# Fitting a nanobody to an Asp23/Gls24 family protein

How does a nanobody hold a surface that is part helix and part strand? The site on this target, an Asp23/Gls24 family envelope stress response protein from Mycoplasmatota, mixed oily side chains with charges and exposed backbone. Covering it meant burying the oily groups without leaving the polar ones short of partners.

Every structure and every verdict on binding here came from computation, and none was measured. Numbering runs sequentially along each chain, not by an antibody scheme.

The target: MEHVSVNTKMNFSFNVELKVIREAILSIQKKINTIKFDKNFLLLLNSPKTNVSISMNYKIKNIKDFAFETKRLIFLIEQKVFSLINTKPININLVFEGIINENQ

The starting nanobody, our initial lead: QVKLQESGGGLVQPGGSLRLSCASSVPTSRFTLVGWYRQAPGKQRELVAGIFRNGEIAYADSVKGRFTISRDDAKNTVFLQMNSLTTEDTAVYYCNAFLVGRRSLDEYWGQGTQVTVSS

Predicted complex (target, then binder):
Amino acid sequence: MEHVSVNTKMNFSFNVELKVIREAILSIQKKINTIKFDKNFLLLLNSPKTNVSISMNYKIKNIKDFAFETKRLIFLIEQKVFSLINTKPININLVFEGIINENQ
Amino acid sequence: QVKLQESGGGLVQPGGSLRLSCASSVPTSRFTLVGWYRQAPGKQRELVAGIFRNGEIAYADSVKGRFTISRDDAKNTVFLQMNSLTTEDTAVYYCNAFLVGRRSLDEYWGQGTQVTVSS
């Protein structure tokens, strides 16, 4: 299983599986109906296995809220990753795909 | 380093037309969203029109059917064709663009161009 090695300031480390990080990010979708993101987003491990990058396609409900919703999605992803590996992800590459239609 | 330069503003009679241009120092194909805002004296800046990288377009209700936004990525330029102008369209028009950066949404503004609709 791929994992992130998390070093602590107390001179020990532990591993966080990528599937745990993926599930934490996916949980954002359950609480928000104004953003819809691709469940198959890319979660990429860096070479030293200390952090991740995300590439994610998403849609929003209202085009006039584009800046707000995009910034909120970035913030929520950062919070989920930080809570697990004690650092912000290296990169969050968001790809806007348009507006959520009524049938989803 | 992203620079946006508006042009094409001026004085026009009601019912007239103007075409605004926004030249970009970087490829316009890189912008997640690029478009136009305006600010009339004593009012807040408001969205006029925007075009997304995927080609989707948004207009304010007040300009729908009268204004057309377009993008020429070969020239790194965004246009706003304004027809059937009224005195209520008098404002400073600003070019605005967004880029998705590393964990950020970066926003850029031009300096604005004055449009005055007066008889």

## 1. Leucine 105 to serine

Swapping leucine 105 to serine left a weaker predicted binder. In the current lead, this CDR3 leucine lay against the target's helix at Phe66, Ala67, Thr70 and Lys71. With serine, no reliable pose emerged, perhaps because a small polar group could not cover that patch.

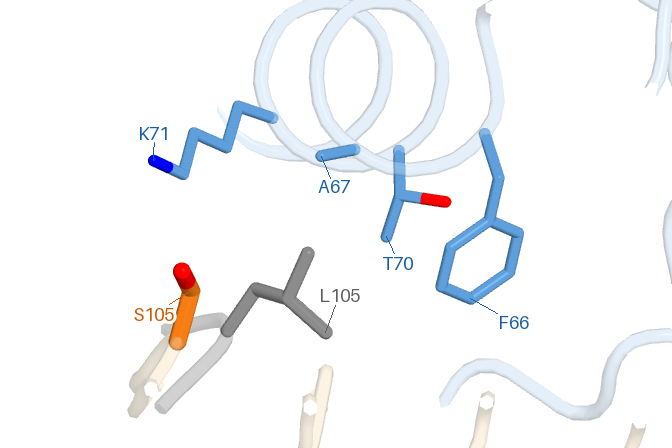
Leucine 105 to serine, overlaid on the earlier pose, with the old side chain gray, the new one orange, and target Phe66, Ala67, Thr70 and Lys71 blue. Only one of the repeated predictions is pictured each time, with dashes for its possible hydrogen bonds; the text follows the consensus of the predictions, so the two can differ.

## 2. Leucine 105 to histidine

With leucine 105 changed to histidine, the binder was predicted to underperform the current lead. Its placement was uncertain. Histidine offered more bulk than serine, but a flat, polar ring probably suited the helix less well than leucine's branched hydrocarbon.

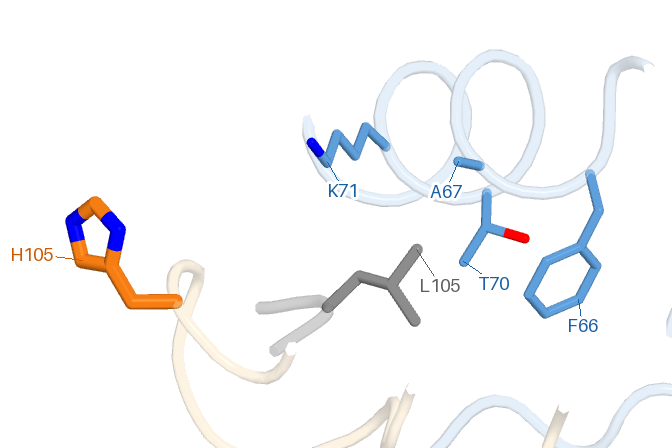
Leucine 105 to histidine, overlaid on the earlier pose beside target Phe66, Ala67, Thr70 and Lys71.

## 3. Asparagine 54 to glutamate

The asparagine 54 to glutamate variant, set against the current lead, was a weaker predicted binder. This CDR2 asparagine had only brushed the target's Glu97 and Gly98. The variant had no dependable pose, and repulsion between the two glutamates was one plausible cause.

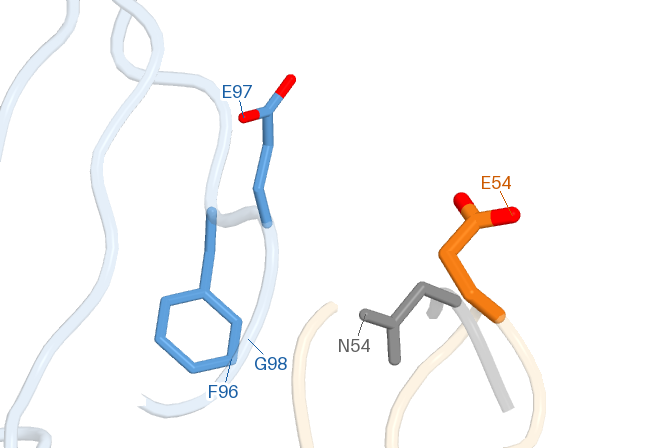
Asparagine 54 to glutamate, near target Phe96, Glu97 and Gly98.

## 4. Threonine 32 to isoleucine

Changing threonine 32 to isoleucine cost predicted affinity. The threonine, in CDR1, had rested on the target's Phe66. Isoleucine kept the branching but added bulk and gave up a hydroxyl. Either could have mattered, and the complex was too uncertain to say which.

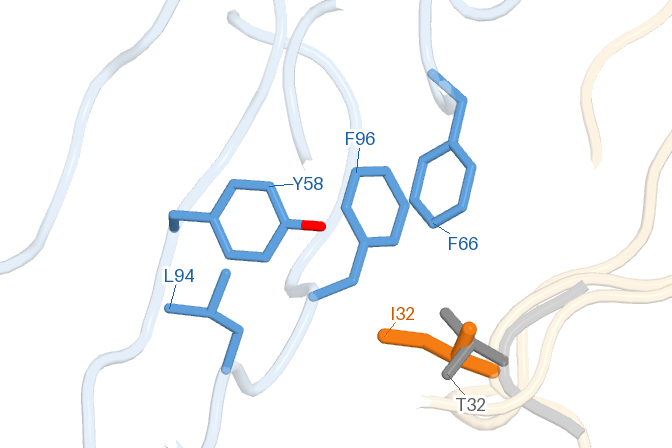
Threonine 32 to isoleucine, near target Tyr58, Phe66, Leu94 and Phe96.

## 5. Leucine 33 to glutamine, glycine 101 to alanine

Swapping leucine 33 to glutamine and glycine 101 to alanine left a weaker predicted binder, with no settled pose. In CDR1, Leu33 had leaned on target Phe66, while in CDR3, Gly101 had grazed target Ile92. An amide might have suited the ring poorly, or a methyl might have constrained the loop, but the effects could not be separated.

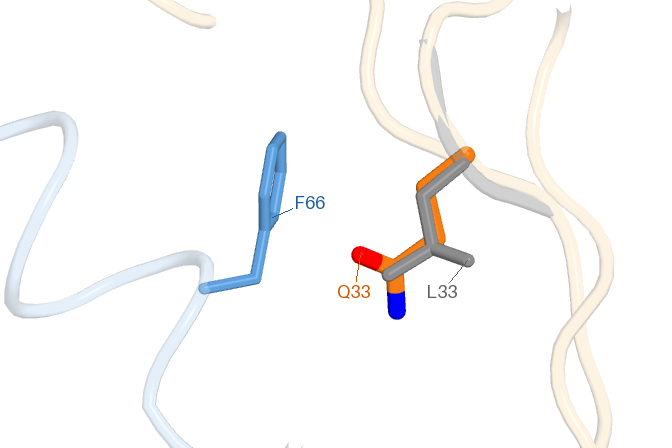
Leucine 33 to glutamine, overlaid on the earlier pose beside target Phe66.

## 6. Leucine 105 to phenylalanine

With leucine 105 changed to phenylalanine, the binder was expected to trail the current lead. The side chain facing the target's helix stayed hydrophobic, yet the pose became unreliable. That suggested shape mattered here as well as oiliness.

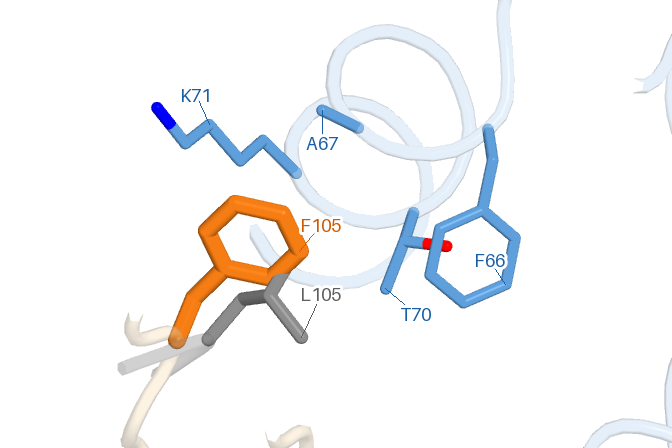
Leucine 105 to phenylalanine, beside target Phe66, Ala67, Thr70 and Lys71.

## 7. Phenylalanine 52 to tryptophan

The phenylalanine 52 to tryptophan variant was a weaker predicted binder than the current lead. The original CDR2 ring had nestled among the target's Ile63, Phe66 and Phe96. Tryptophan could not be placed with confidence, possibly because it outgrew that hydrophobic cluster.

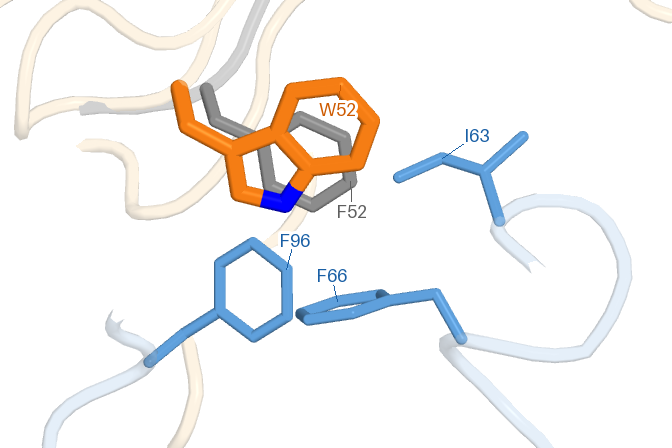
Phenylalanine 52 to tryptophan, beside target Ile63, Phe66 and Phe96.

## 8. Leucine 33 to phenylalanine

Changing leucine 33 to phenylalanine lowered predicted affinity. One might have imagined the new ring stacking on target Phe66, where leucine had sat, but no clear binding mode appeared. The space may have favored a smaller, more pliable side chain.

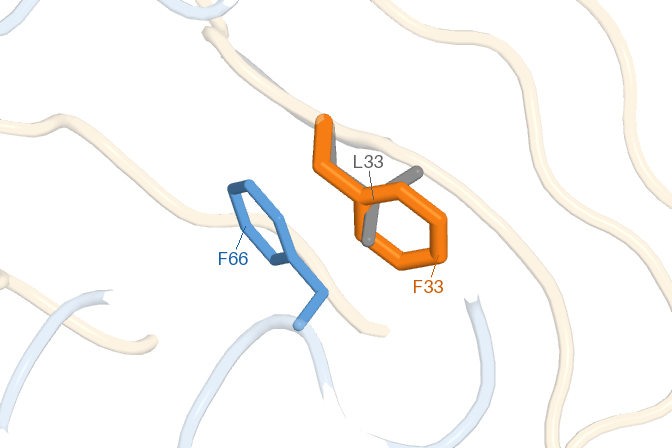
Leucine 33 to phenylalanine, beside target Phe66.

## 9. Serine 104 to phenylalanine

Swapping serine 104 to phenylalanine weakened modelled binding. This CDR3 serine had just reached the target's Ile74. A ring might have extended that contact, but the pose became doubtful, hinting at limited room.

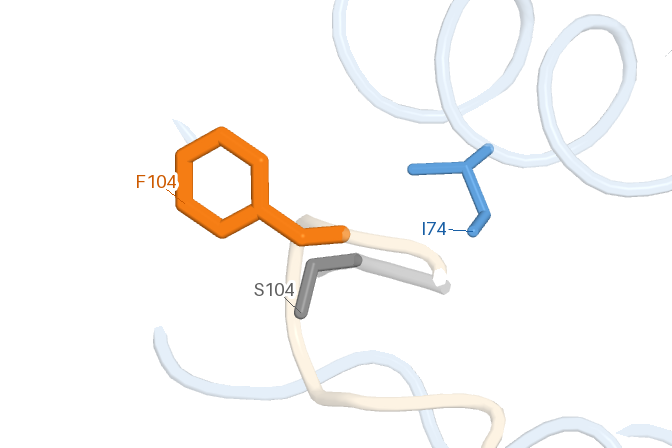
Serine 104 to phenylalanine, near target Ile74.

## 10. Arginine 102 to histidine

With arginine 102 changed to histidine, the binder was predicted to track the current lead closely. The CDR3 arginine had hydrogen-bonded to the backbone of target Ile90. Histidine instead lay against target Asn91 and hydrogen-bonded to it, apparently an even trade. The edit was not kept.

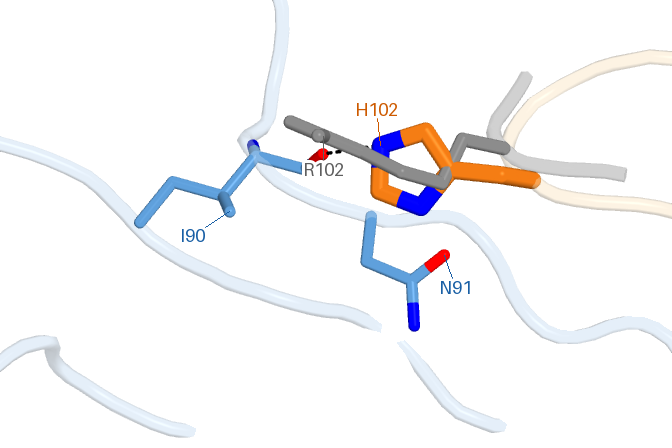
Arginine 102 to histidine, beside target Ile90 and Asn91.

## 11. Serine 104 to glycine

The serine 104 to glycine variant, set against the current lead, was a roughly equivalent predicted binder. Glycine still skimmed target Ile74, but its neighbors changed partners. The binder's Val100 gained packing on target Thr70 and Leu94, while its Arg102 lost the bond to target Ile90, and its Arg103 lost both a salt bridge to target Glu78 and packing on Asn91. Gains and losses seemed to cancel, and serine stayed.

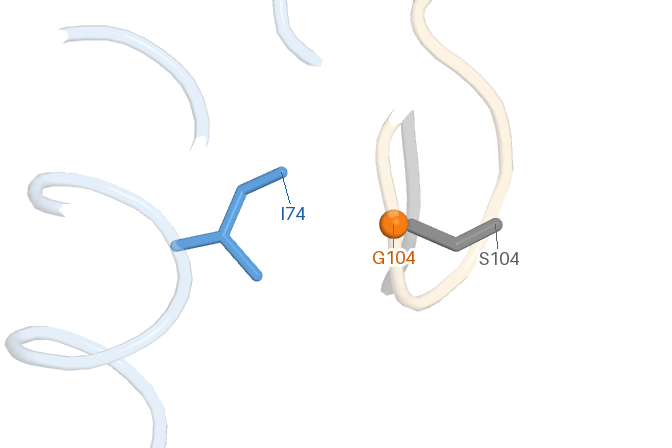
Serine 104 to glycine, near target Ile74.

## 12. Arginine 102 to leucine

Changing arginine 102 to leucine roughly preserved predicted affinity. Leucine gave up the hydrogen bond to target Ile90 and settled against Asn93. The binder's Phe52 also reached target Ile99, its Val100 met target Leu94, and its Arg103 made a backbone-to-backbone hydrogen bond with target Ile92. The charge at 102 looked dispensable, though the lead remained unchanged.

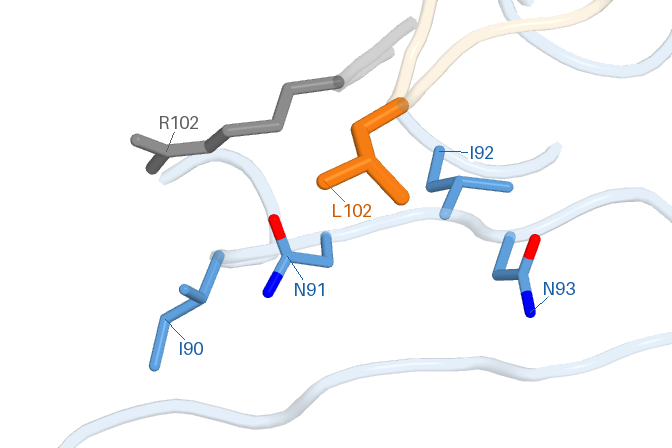
Arginine 102 to leucine, beside target Ile90, Asn91, Ile92 and Asn93.

## 13. Phenylalanine 98 to tryptophan

Swapping phenylalanine 98 to tryptophan left a poorer predicted binder. This CDR3 ring had covered the target's Phe66 and Ala67. With tryptophan the docking was uncertain, perhaps because the wider ring crowded the helix.

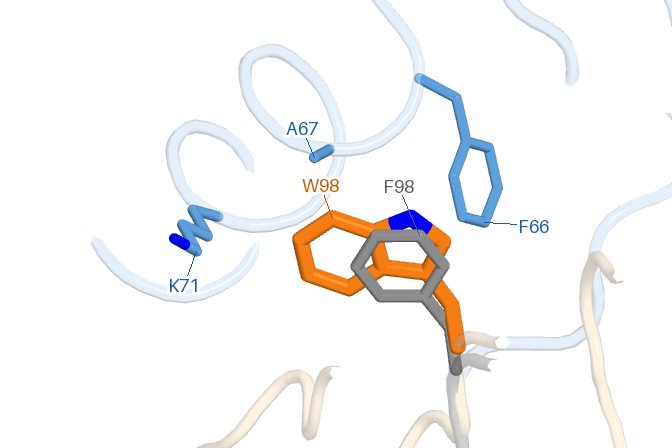
Phenylalanine 98 to tryptophan, beside target Phe66, Ala67 and Lys71.

## 14. Leucine 105 to alanine

With leucine 105 changed to alanine, the binder was predicted to fall short of the current lead. No trustworthy pose resulted. Alanine was nonpolar, but a lone methyl presumably could not span the target's helix from Phe66 to Lys71.

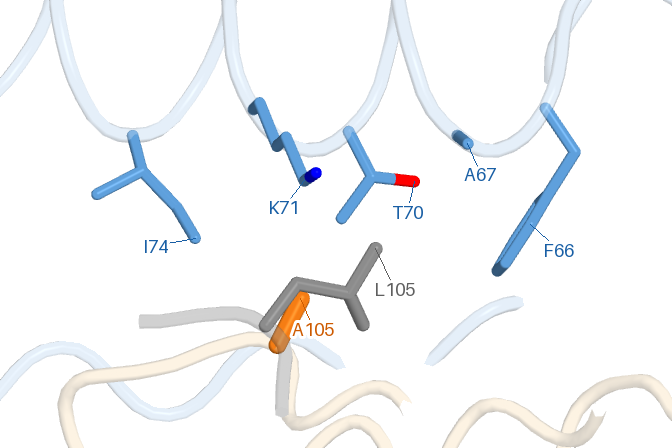
Leucine 105 to alanine, beside target Phe66, Ala67, Thr70, Lys71 and Ile74.

## 15. Valine 100 to leucine

The valine 100 to leucine variant, set against the current lead, was a far stronger predicted binder. Valine had hardly reached Leu94 on the target's strand, whereas leucine, one carbon longer, packed against it. The binder's Phe52 also picked up target Ile99. The extra reach probably filled a hydrophobic gap, and this design became the current lead.

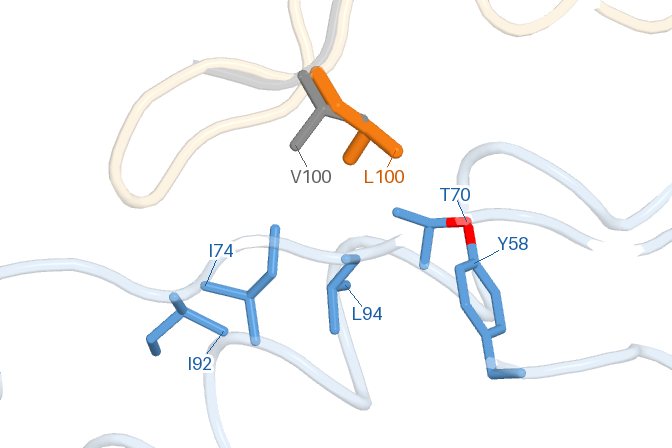
Valine 100 to leucine, among target Tyr58, Thr70, Ile74, Ile92 and Leu94.

## 16. Leucine 105 to glutamine

Changing leucine 105 to glutamine cut predicted affinity sharply. Leucine had still been covering target Phe66, Ala67, Thr70 and Lys71, and its polar replacement gave no credible pose. Taken with serine, histidine, phenylalanine and alanine, this suggested that the helix needed both leucine's shape and its hydrophobicity.

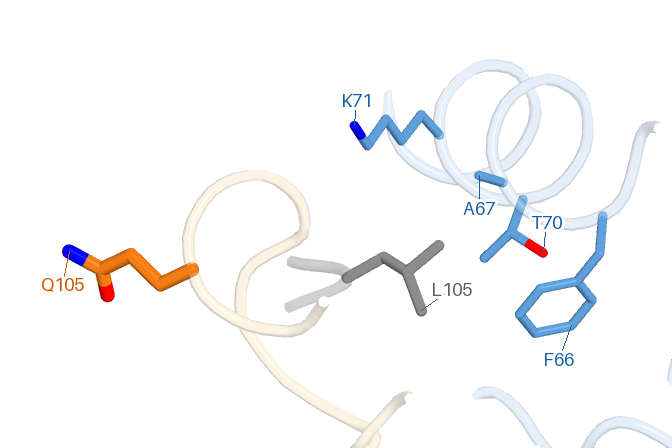
Leucine 105 to glutamine, overlaid on the earlier pose beside target Phe66, Ala67, Thr70 and Lys71.

## 17. Leucine 33 to tryptophan

Swapping leucine 33 to tryptophan left a much weaker predicted binder. In the current lead, this leucine touched target Ile63 as well as Phe66. Like phenylalanine before it, tryptophan left the pose unresolved, consistent with a space ill suited to aromatic rings.

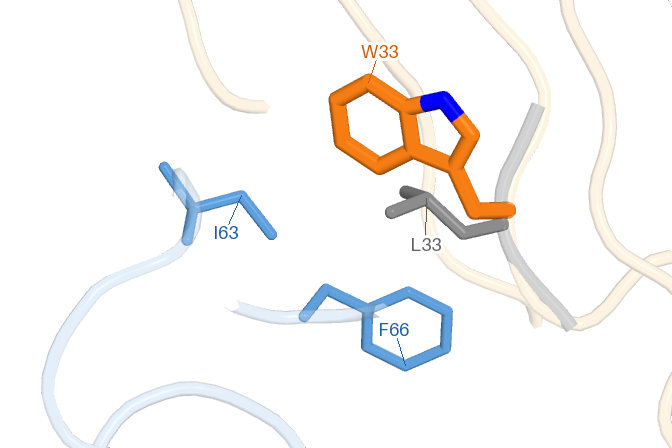
Leucine 33 to tryptophan, beside target Ile63 and Phe66.

## 18. Alanine 58 to tyrosine

With alanine 58 changed to tyrosine, the binder was predicted to outbind the current lead by a wide margin. This CDR2 alanine had touched target Ile63 in the starting design but no longer made a consistent contact. Tyrosine reached Ile63, plausibly burying more of that oily loop residue. This design took over as the current lead.

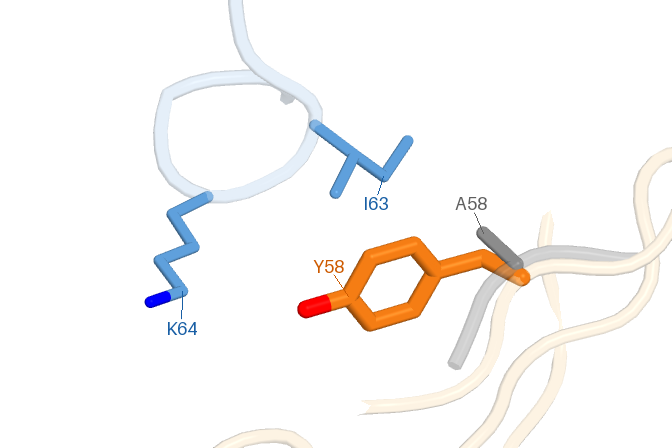
Alanine 58 to tyrosine, beside target Ile63 and Lys64.

## 19. Glutamate 56 to glycine, leucine 100 to phenylalanine

The variant combining glutamate 56 to glycine with leucine 100 to phenylalanine was a stronger predicted binder than the current lead. In CDR2, Glu56 had brushed target Glu97 and Gly98, while glycine made no lasting contact. Phe100 kept target Leu94 and added the target's Tyr58 and Thr70. Elsewhere, the binder's Asn54 hydrogen-bonded to the backbone of target Glu97, the binder's own Tyr58 reached target Ile99, and its Thr32 lost contact with target Phe96.

Relief of charge repulsion, fuller packing, or both could have been responsible, since neither edit was tried alone. Both were kept.

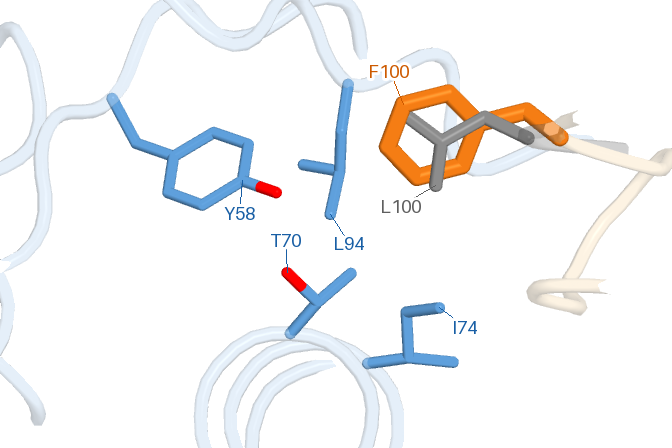
Leucine 100 to phenylalanine, among target Tyr58, Thr70, Ile74 and Leu94.

## What the target wanted

The best design overall carried glutamate 56 to glycine, alanine 58 to tyrosine and valine 100 to phenylalanine. It had a confidently modelled interface and was predicted to bind far better than the starting nanobody.

Its sequence: QVKLQESGGGLVQPGGSLRLSCASSVPTSRFTLVGWYRQAPGKQRELVAGIFRNGGIYYADSVKGRFTISRDDAKNTVFLQMNSLTTEDTAVYYCNAFLFGRRSLDEYWGQGTQVTVSS

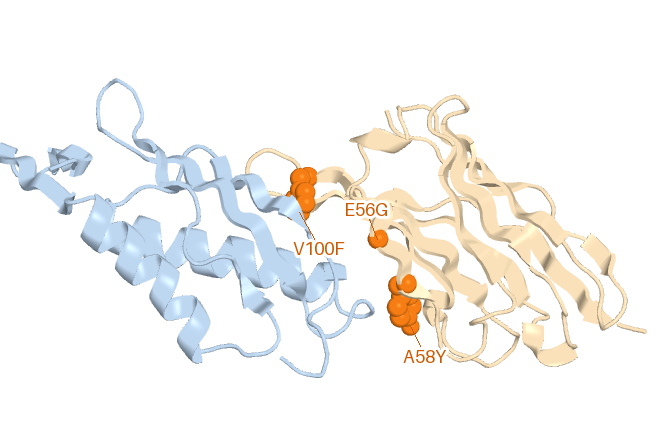
The final complex, with the target pale blue, the binder pale orange, and side chains that differ from the start as orange spheres.

The predictions favored a closely fitted, mostly hydrophobic cover over the target's Ile63, Phe66 and their neighbors. On the binder, that meant leucine at 33 and 105, phenylalanine at 52 and 98, and threonine at 32. They favored longer side chains at two loosely engaged positions: tyrosine at 58, against target Ile63 and Ile99, and leucine or phenylalanine at 100, against target Leu94. Phenylalanine there was seen only together with glycine at 56.

Polar contacts bordered this core. The binder's Arg103 paired with target Glu78 and the backbone of Pro89 and Ile90, though it was never edited and one variant lost the salt bridge without a net predicted penalty. Binder position 102 tolerated arginine, histidine or leucine, while 104 accepted serine or glycine.

The predictions argued against enlarging binder residues 32, 33, 52, 98 or 104, and against every replacement tried for Leu105. Near the target's Glu97, they favored keeping the binder's Asn54 and avoiding added negative charge.